The target is a bacterial DUF309 domain-containing protein: MRLLLVNEKENISRLFHAGLGHYHSKNFFDAHEVWEELWSEYYLADRKFIQGLIQLSVSFVHLENGNVKGAKSLLKKCREKFESFSGIQRGINMKVLLESIEQVHTAYEAEDFPNDFDWDLVPVLE

The starting design is a 72-residue minibinder: QVNKSKKELLDELLDMRDEIMDQLEDELEKLQIENNGNNDDIAEEKKMIRKRFKKKLRMIIKEKLKILKKKQ

Predicted structure:
């Protein structure tokens, strides 16, 4: 009986941390795929937070593919999701994350965007 | 008629996926509000909603794989 719940928690943790690994390596396509599996296959109390991580990752996939409109849309959506959270979510400081996203937003709205986008602006998830 | 690149097709699938995810979360939130936050009364309906959207997501994944496999 409890083995099913333990395996589910282990799978959730595994998928979440795999997504962090991909994200921190700037493998945003892989990050969104792993986090989408997490979001779609499991019940999560913080589904909106995981959805925000997926949207943040997809914003950068769009940017890599030259889809400026998609990049801007997904960044706005992920910010809206993250604004429902505060403090530390899954080990991530939400204030720092939202401040980092604001810096990305400013860069996305620059006159020369997407030219010379500074990929060091990618929010660190810690 | 449509000469979209592989990247453009994958981008469109990502946007469709995001819309499906937003719709699912909106439906779940509306259901929660309509039942005054009582999750026990609506658990089966939530499961059916997730199942429906999971099917839609699987269709998008299949289309993505077809796009990736068309190049030899």
């Amino acid at each position: 009986m409890r083995l099913l719940l333990v395996n589910e928690k282990e799978n959730i943790s595994r998928l979440f941390h795999a997504g962090l690994g991909h994200y921190h390596s700037k493998n945003f396509f892989d990050a969104h795929e792993v986090w989408e599996e997490l979001w779609s296959e499991y019940y999560l109390a913080d589904r909106k937070f995981i959805q925000g991580l997926i949207q943040l990752s997809v914003s950068f996939v769009h940017l890599e593919n030259g889809n400026v409109k998609g990049a801007k849309s997904l960044l706005k959506k992920c910010r809206e999701k993250f604004e429902s959270f505060s403090g530390i979510q899954r080990g991530i400081n939400m204030k720092v994350l939202l401040e980092s996203i604001e810096q990305v937003h400013t860069a996305y709205e620059a006159e020369d965007f997407p030219n010379d986008f500074d990929w060091d602006l990618v929010p660190v998830l810690e | 008629q449509v000469n979209k690149s592989k990247k453009e097709l994958l981008d469109e699938l990502l946007d469709m996926r995001d819309e499906i995810m937003d719709q699912l979360e909106d439906e779940l939130e509306k259901l929660q509000i309509e039942n005054n936050g009582n999750n026990d009364d609506i658990a089966e309906e939530k499961k059916m909603i997730r199942k429906r959207f999971k099917k839609k997501l699987r269709m998008i994944i299949k289309e993505k794989l077809k796009i990736l496999k068309k190049k030899q």

The site is mostly helical. On the target, W39, I54, V58 and L74 offer hydrophobic surface among histidines H32 and H62, acidic E33, E36 and E41, and basic R47, K77 and K81. A loop carries Y42 and Y43. The binder's first helix makes most of the starting contacts, with support from its second. Nothing here is measured: all structures and effects on binding are computed.

## Candidate 1

The binder changes L to A at position 14 and E to L at position 25, both in its first helix. L14 packs against target H32, V58, V61 and H62, while E25 hydrogen-bonds to target W39 and forms a salt bridge with R47. The substitutions are predicted to reduce affinity. No reliable pose emerges; alanine may leave a cavity, and leucine cannot make glutamate's polar contacts.

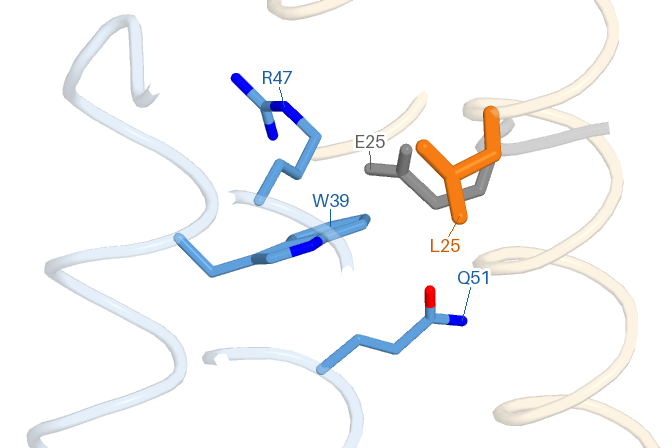
E25L beside target W39, R47 and Q51, with the old side chain gray, the new one orange and target residues blue. The close-ups each come from a single predicted structure, whose polar contacts are dashed; the description keeps to bonds found in a majority of the models.

## Candidate 2

The same two contact residues change, L to H at position 14 and E to Q at position 25. This variant is expected to lose affinity. Its placement is uncertain, but polar histidine may be a poor partner for the target's valines.

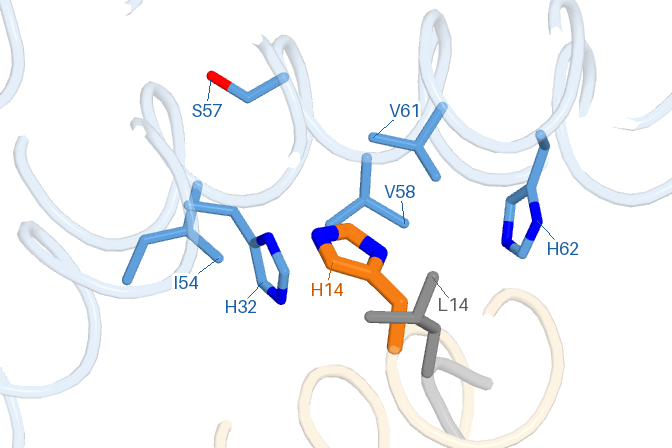
L14H overlaid on the earlier pose, near target H32, V58, V61 and H62.

## Candidate 3

L to W at position 14 accompanies K to R at position 64, where a second-helix lysine pairs with target E33. This binder is predicted to stick less well than the current lead, and it has no dependable pose. Arginine preserves the charge, so tryptophan's bulk is the likelier problem.

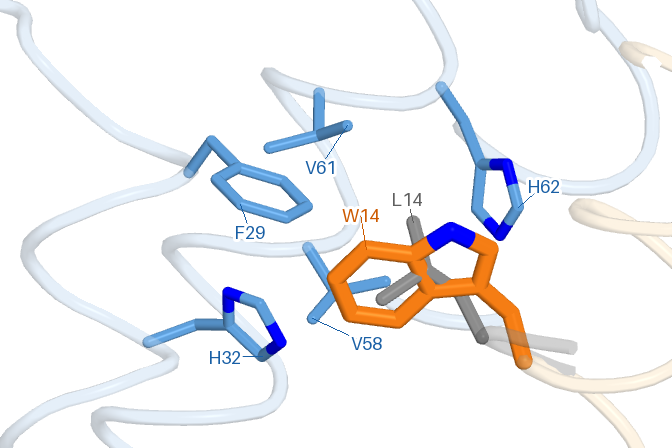
L14W with target F29, H32, V58, V61 and H62.

## Candidate 4

Next come L to N at position 14 and E to A at position 29, which has no lasting target contact. The substitutions lower predicted affinity. The binding geometry is unresolved, though asparagine plausibly lacks the hydrophobic surface that leucine supplies.

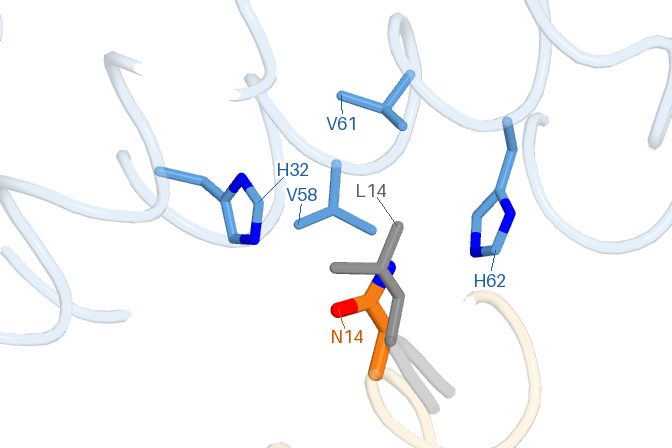
L14N with target H32, V58, V61 and H62.

## Candidate 5

L to P at position 14 joins L to V at position 28, which only grazes target R47. The variant is expected to lose affinity and cannot be placed confidently. Proline lacks a backbone amide hydrogen and may disrupt the helix.

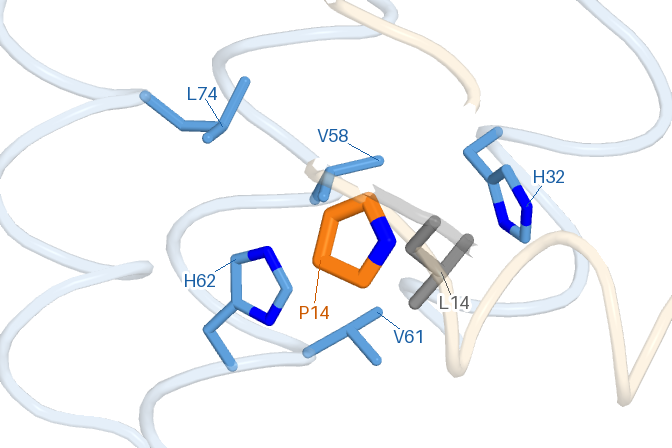
L14P overlaid on the earlier pose, near target H32, V58, V61, H62 and L74.

## Candidate 6

L to Y at position 14 enlarges the side chain facing target V58, and E to D at position 25 shortens the one reaching target R47. This binder is modelled to stick less well than the current lead, without a trustworthy pose. Smaller, larger and polar replacements have all fared poorly at 14, suggesting a close fit for leucine, although none is tested alone.

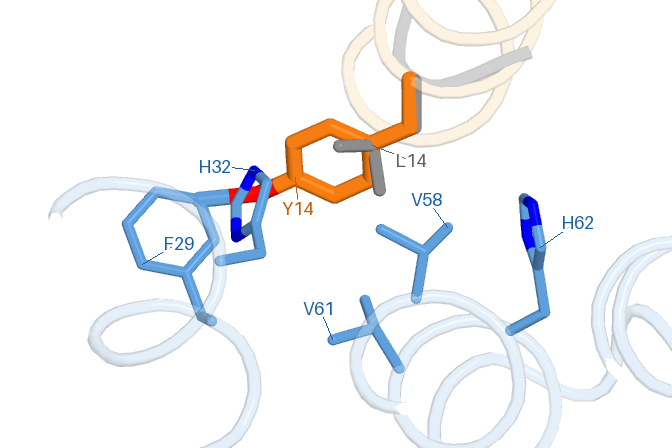
L14Y with target F29, H32, V58, V61 and H62.

## Candidate 7

The substitutions are D to A at position 18 and M to Y at position 21. Binder D18 hydrogen-bonds to target Q55, touches L74 and pairs with K77; binder M21 rests against target W39, Q51 and I54. The pair reduces predicted affinity and leaves the pose in doubt. Losing the acid or swapping flexible methionine for a rigid ring could be responsible.

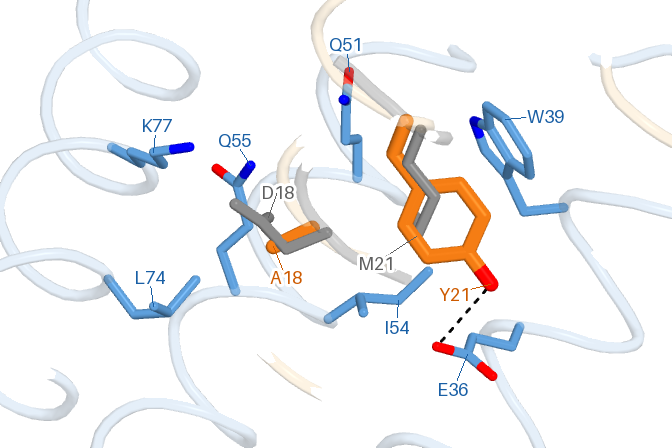
M21Y and D18A with target W39, Q51, I54, Q55, L74 and K77.

## Candidate 8

E to V at position 25 replaces the partner of target W39 and R47, alongside E to I at noncontacting position 29. The variant is expected to lose affinity. No convincing complex forms, perhaps because both new residues are beta-branched and less comfortable in a helix.

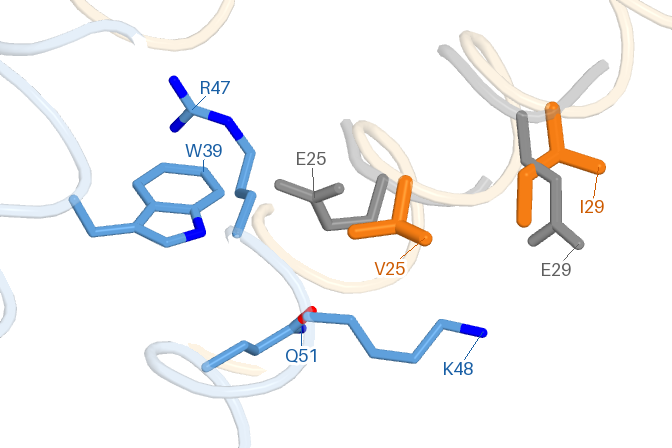
E25V and E29I with target W39, R47, K48 and Q51.

## Candidate 9

M to E at position 21 alters the side chain on target W39 and I54, and K to M at position 64 alters the partner of target E33. This binder is predicted to stick less well than the current lead. Its pose is unsettled; a charge against hydrophobic surface and a missing salt bridge are both plausible costs.

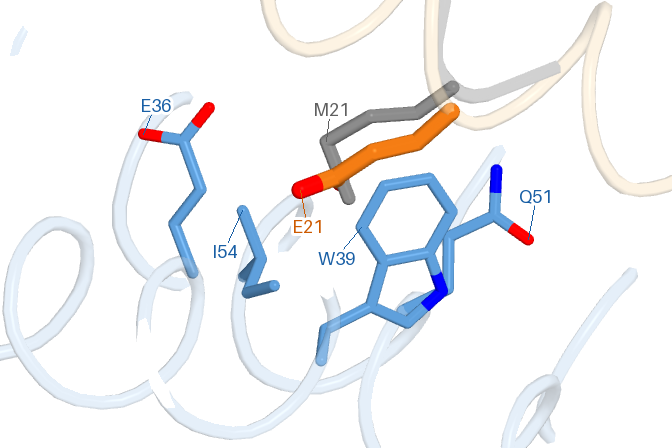
M21E overlaid on the earlier pose, near target E36, W39, Q51 and I54.

## Candidate 10

E to Q at position 25, facing target W39 and R47, comes with R to F at position 50. Binder R50, in the second helix, touches target Y43 and lies near the like-charged R47. The substitutions enhance predicted affinity, making this the current lead. Binder Q25 now touches target K48, and F50 packs against target S40 and R47. Relieving charge repulsion may help, though neither substitution is isolated.

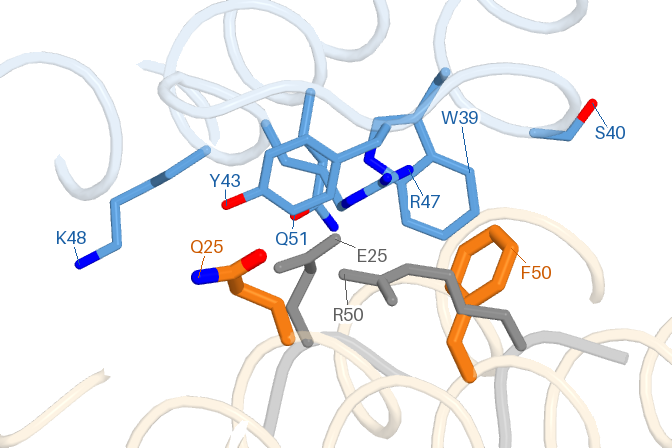
R50F and E25Q with target W39, S40, Y43, R47, K48 and Q51.

## Candidate 11

K to N at position 7 changes a residue touching target N65, while R to K at position 58 changes one with no persistent contact. The variant is expected to gain affinity and becomes the current lead. Neither position changes partners, so the cause is unclear. Elsewhere, binder K46 gains a hydrogen bond to target Y43, and binder K64 a salt bridge to target E36.

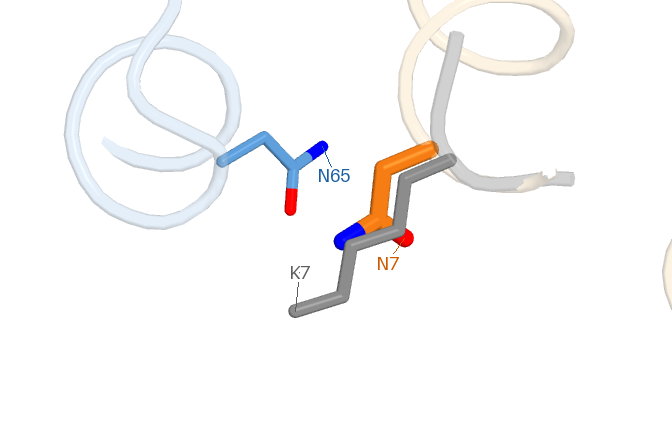
K7N beside target N65.

## Candidate 12

N to K at position 3, away from the interface, accompanies D to A at position 11. Binder D11 hydrogen-bonds to target H62, N65 and N67. This binder is predicted to stick less well than the current lead. K3 finds no steady partner and A11 merely brushes target H62 and N67, so the lost hydrogen bonds probably matter.

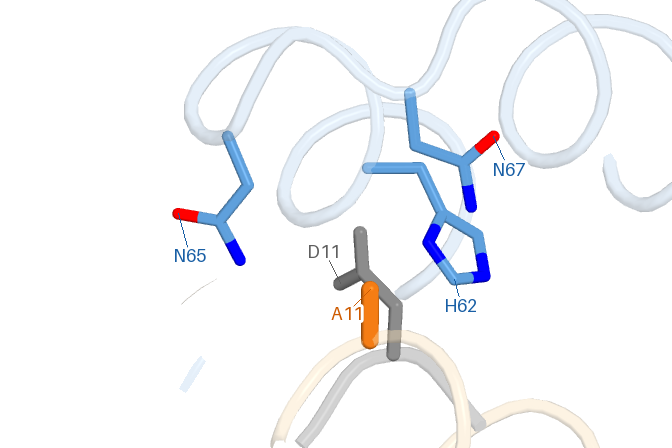
D11A with target H62, N65 and N67.

## Candidate 13

D to E at position 18 lengthens the acid contacting target Q55, L74 and K77, and M to E at position 21 replaces the packing partner of target W39 and I54. The substitutions sharply reduce predicted affinity. No credible pose results, and as in candidate 9, charge at 21 may suit this hydrophobic surface poorly.

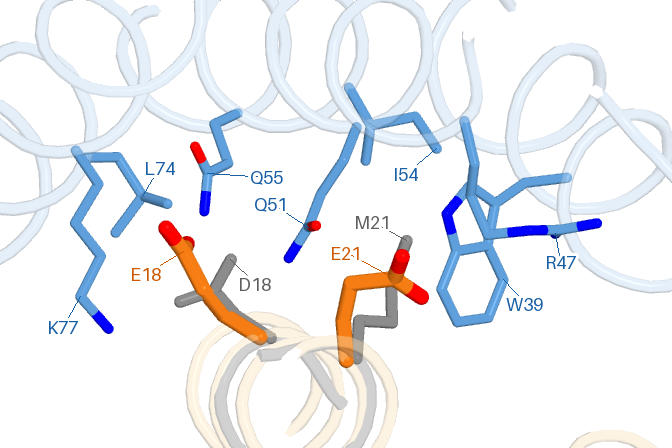
D18E and M21E overlaid on the earlier pose, near target W39, Q51, I54, Q55 and K77.

## Candidate 14

The binder changes D to S at position 15 and D to T at position 22. D15 hydrogen-bonds to target H62; D22 does so to target Q51 and Q55 and pairs with K77 and K81. The variant is expected to lose affinity. S15 has no stable contact and T22 keeps only the bond to Q51, suggesting that neutral hydroxyls cannot stand in for both acids.

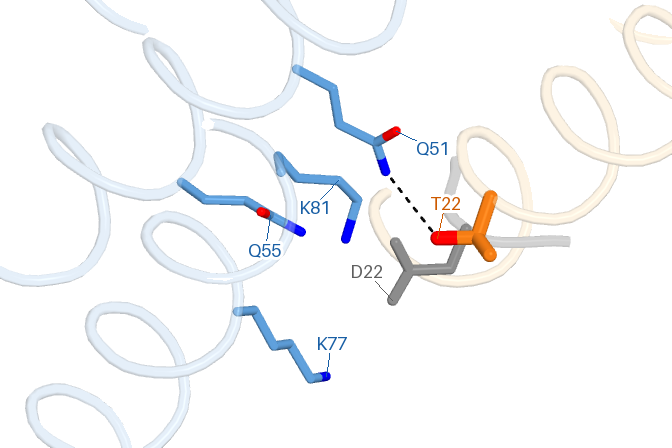
D22T with target Q51, Q55, K77 and K81.

## Candidate 15

R to S at position 17 replaces a salt-bridge partner of target E36, and F to W at position 50 enlarges the ring against target R47. This binder is predicted to stick better than the current lead and takes its place. S17 hydrogen-bonds to target E36, while W50 reaches target E41, Y42 and Y43 as well as R47. The broader aromatic contact is a plausible contributor.

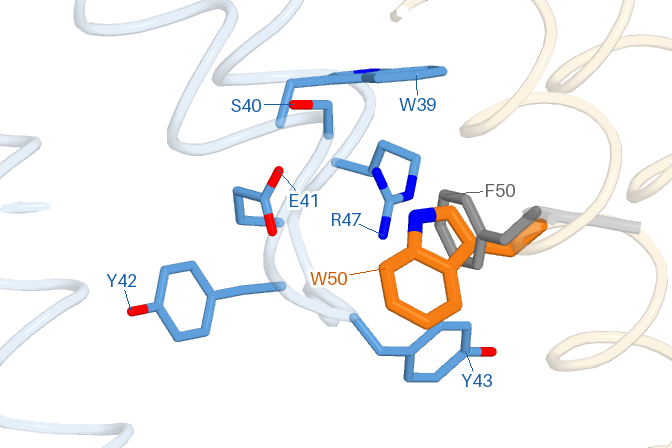
F50W with target W39, S40, E41, Y42, Y43 and R47.

## Candidate 16

D to E at position 18, facing target Q55, L74 and K77, is paired with L to R at position 28, now without a steady contact. The substitutions greatly reduce predicted affinity. With no reliable pose, the cause remains open, though the new arginine might repel target R47.

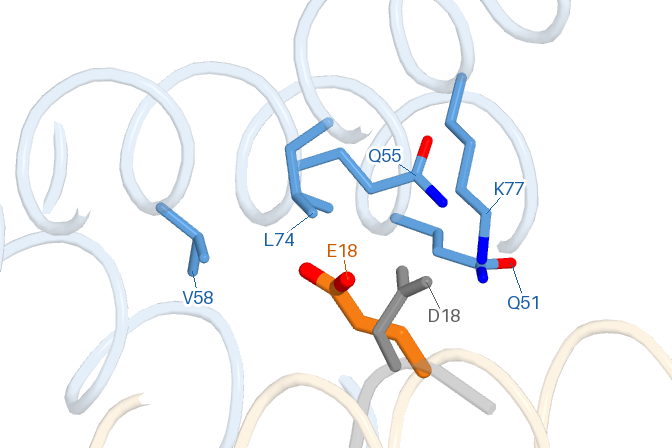
D18E overlaid on the earlier pose, near target Q51, Q55, V58, L74 and K77.

## Candidate 17

The same D to E at position 18 joins W to F at position 50, whose ring spans target E41, Y42, Y43 and R47. The variant is expected to lose affinity. Binder E18 keeps target Q55 and L74 but loses the K77 salt bridge and approaches the like-charged E36. F50 touches only target S40 and R47. Either change could be costly.

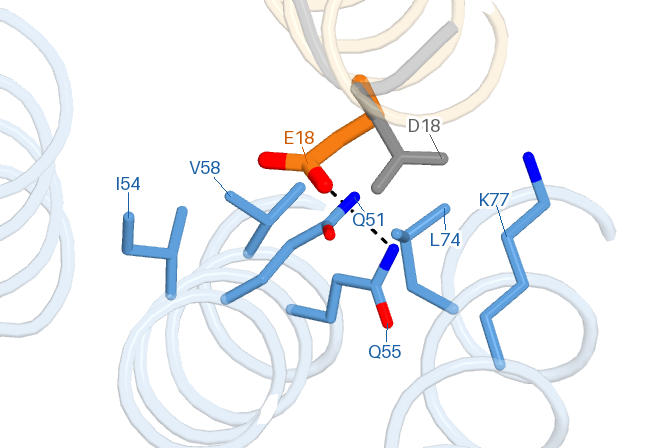
D18E with target Q51, I54, Q55, V58, L74 and K77.

## Candidate 18

L to K at position 13, which has no steady target contact, accompanies D to E at position 18, the partner of target Q55, L74 and K77. This binder is predicted to stick far better and becomes the current lead.

The pose shifts. Binder K13 hydrogen-bonds to target H32 and forms a salt bridge with E36. Binder E18 now touches target Q51 and pairs with K81, while binder D15 takes over target K77. Since D18E appears in three weaker candidates, its value probably depends on context: K13 may favor a pose that accommodates the longer acid.

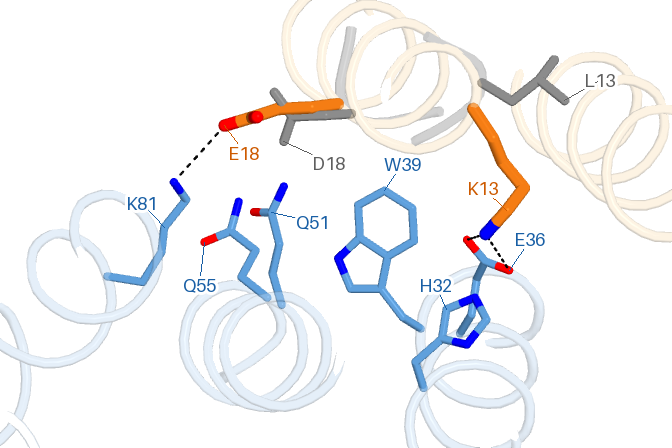
D18E and L13K, with the old binder overlaid on the new pose, near target H32, E36, Q51 and K81.

## Candidate 19

The substitutions are L to F at position 10 and W to F at position 50. Binder L10 packs against target H32 and V58, and W50 against target E41, Y42 and Y43. Together they sharply reduce predicted affinity. The pose moves again, with F10 on target F29 and F50 on target S40 and R47. Binder K13 loses its hydrogen bond to target H32, suggesting that the changes unsettle the previous arrangement.

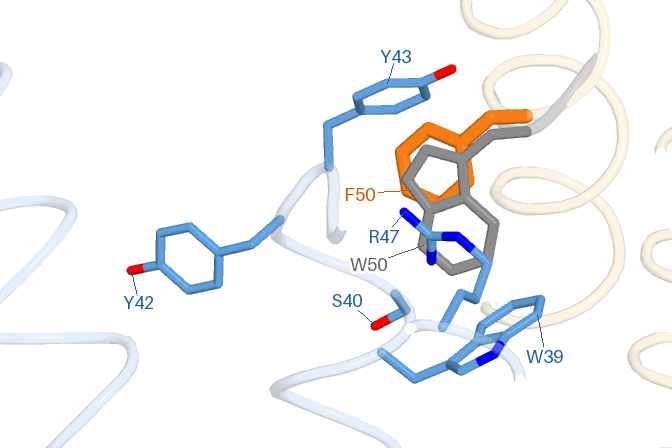
W50F, with the old binder overlaid on the new pose, near target W39, S40, Y42, Y43 and R47.

## What the predictions favor

Candidate 18 is the best design overall, with a confidently modelled interface and far better predicted binding than the start. It carries K7N, L13K, R17S, D18E, E25Q, R50W and R58K.

Its sequence is: QVNKSKNELLDEKLDMSEEIMDQLQDELEKLQIENNGNNDDIAEEKKMIWKRFKKKLKMIIKEKLKILKKKQ

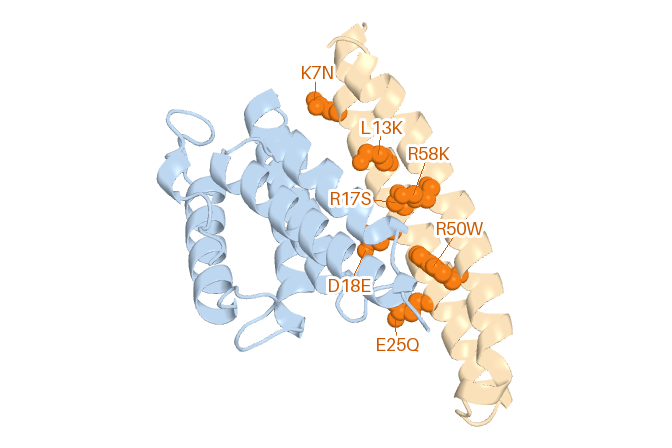
The final complex, with the target pale blue, the binder pale orange and substituted side chains as orange spheres.

The predictions favor a hydrophobic center: leucines at binder positions 10 and 14 against target V58, and methionine at 21 against target W39 and Y43. At binder position 50, they favor tryptophan on the target's Y42 and Y43 loop.

Around this center, they favor complementary polar groups. Binder K13 meets target H32 and E36, and binder D11 hydrogen-bonds to target H62. Acids at 15 and 18 pair with target K77 and K81, with glutamate at 18 favored only alongside K13. Binder Q25 hydrogen-bonds to target R47, and second-helix lysines 54, 58 and 69 meet target E41 and E33.

Because every substitution comes in a pair, individual preferences remain inferences. The predictions argue against replacing binder L14, putting charge or a ring at 21, shrinking W50, stripping the acids from 11, 15 and 22, or placing positive charge beside target R47.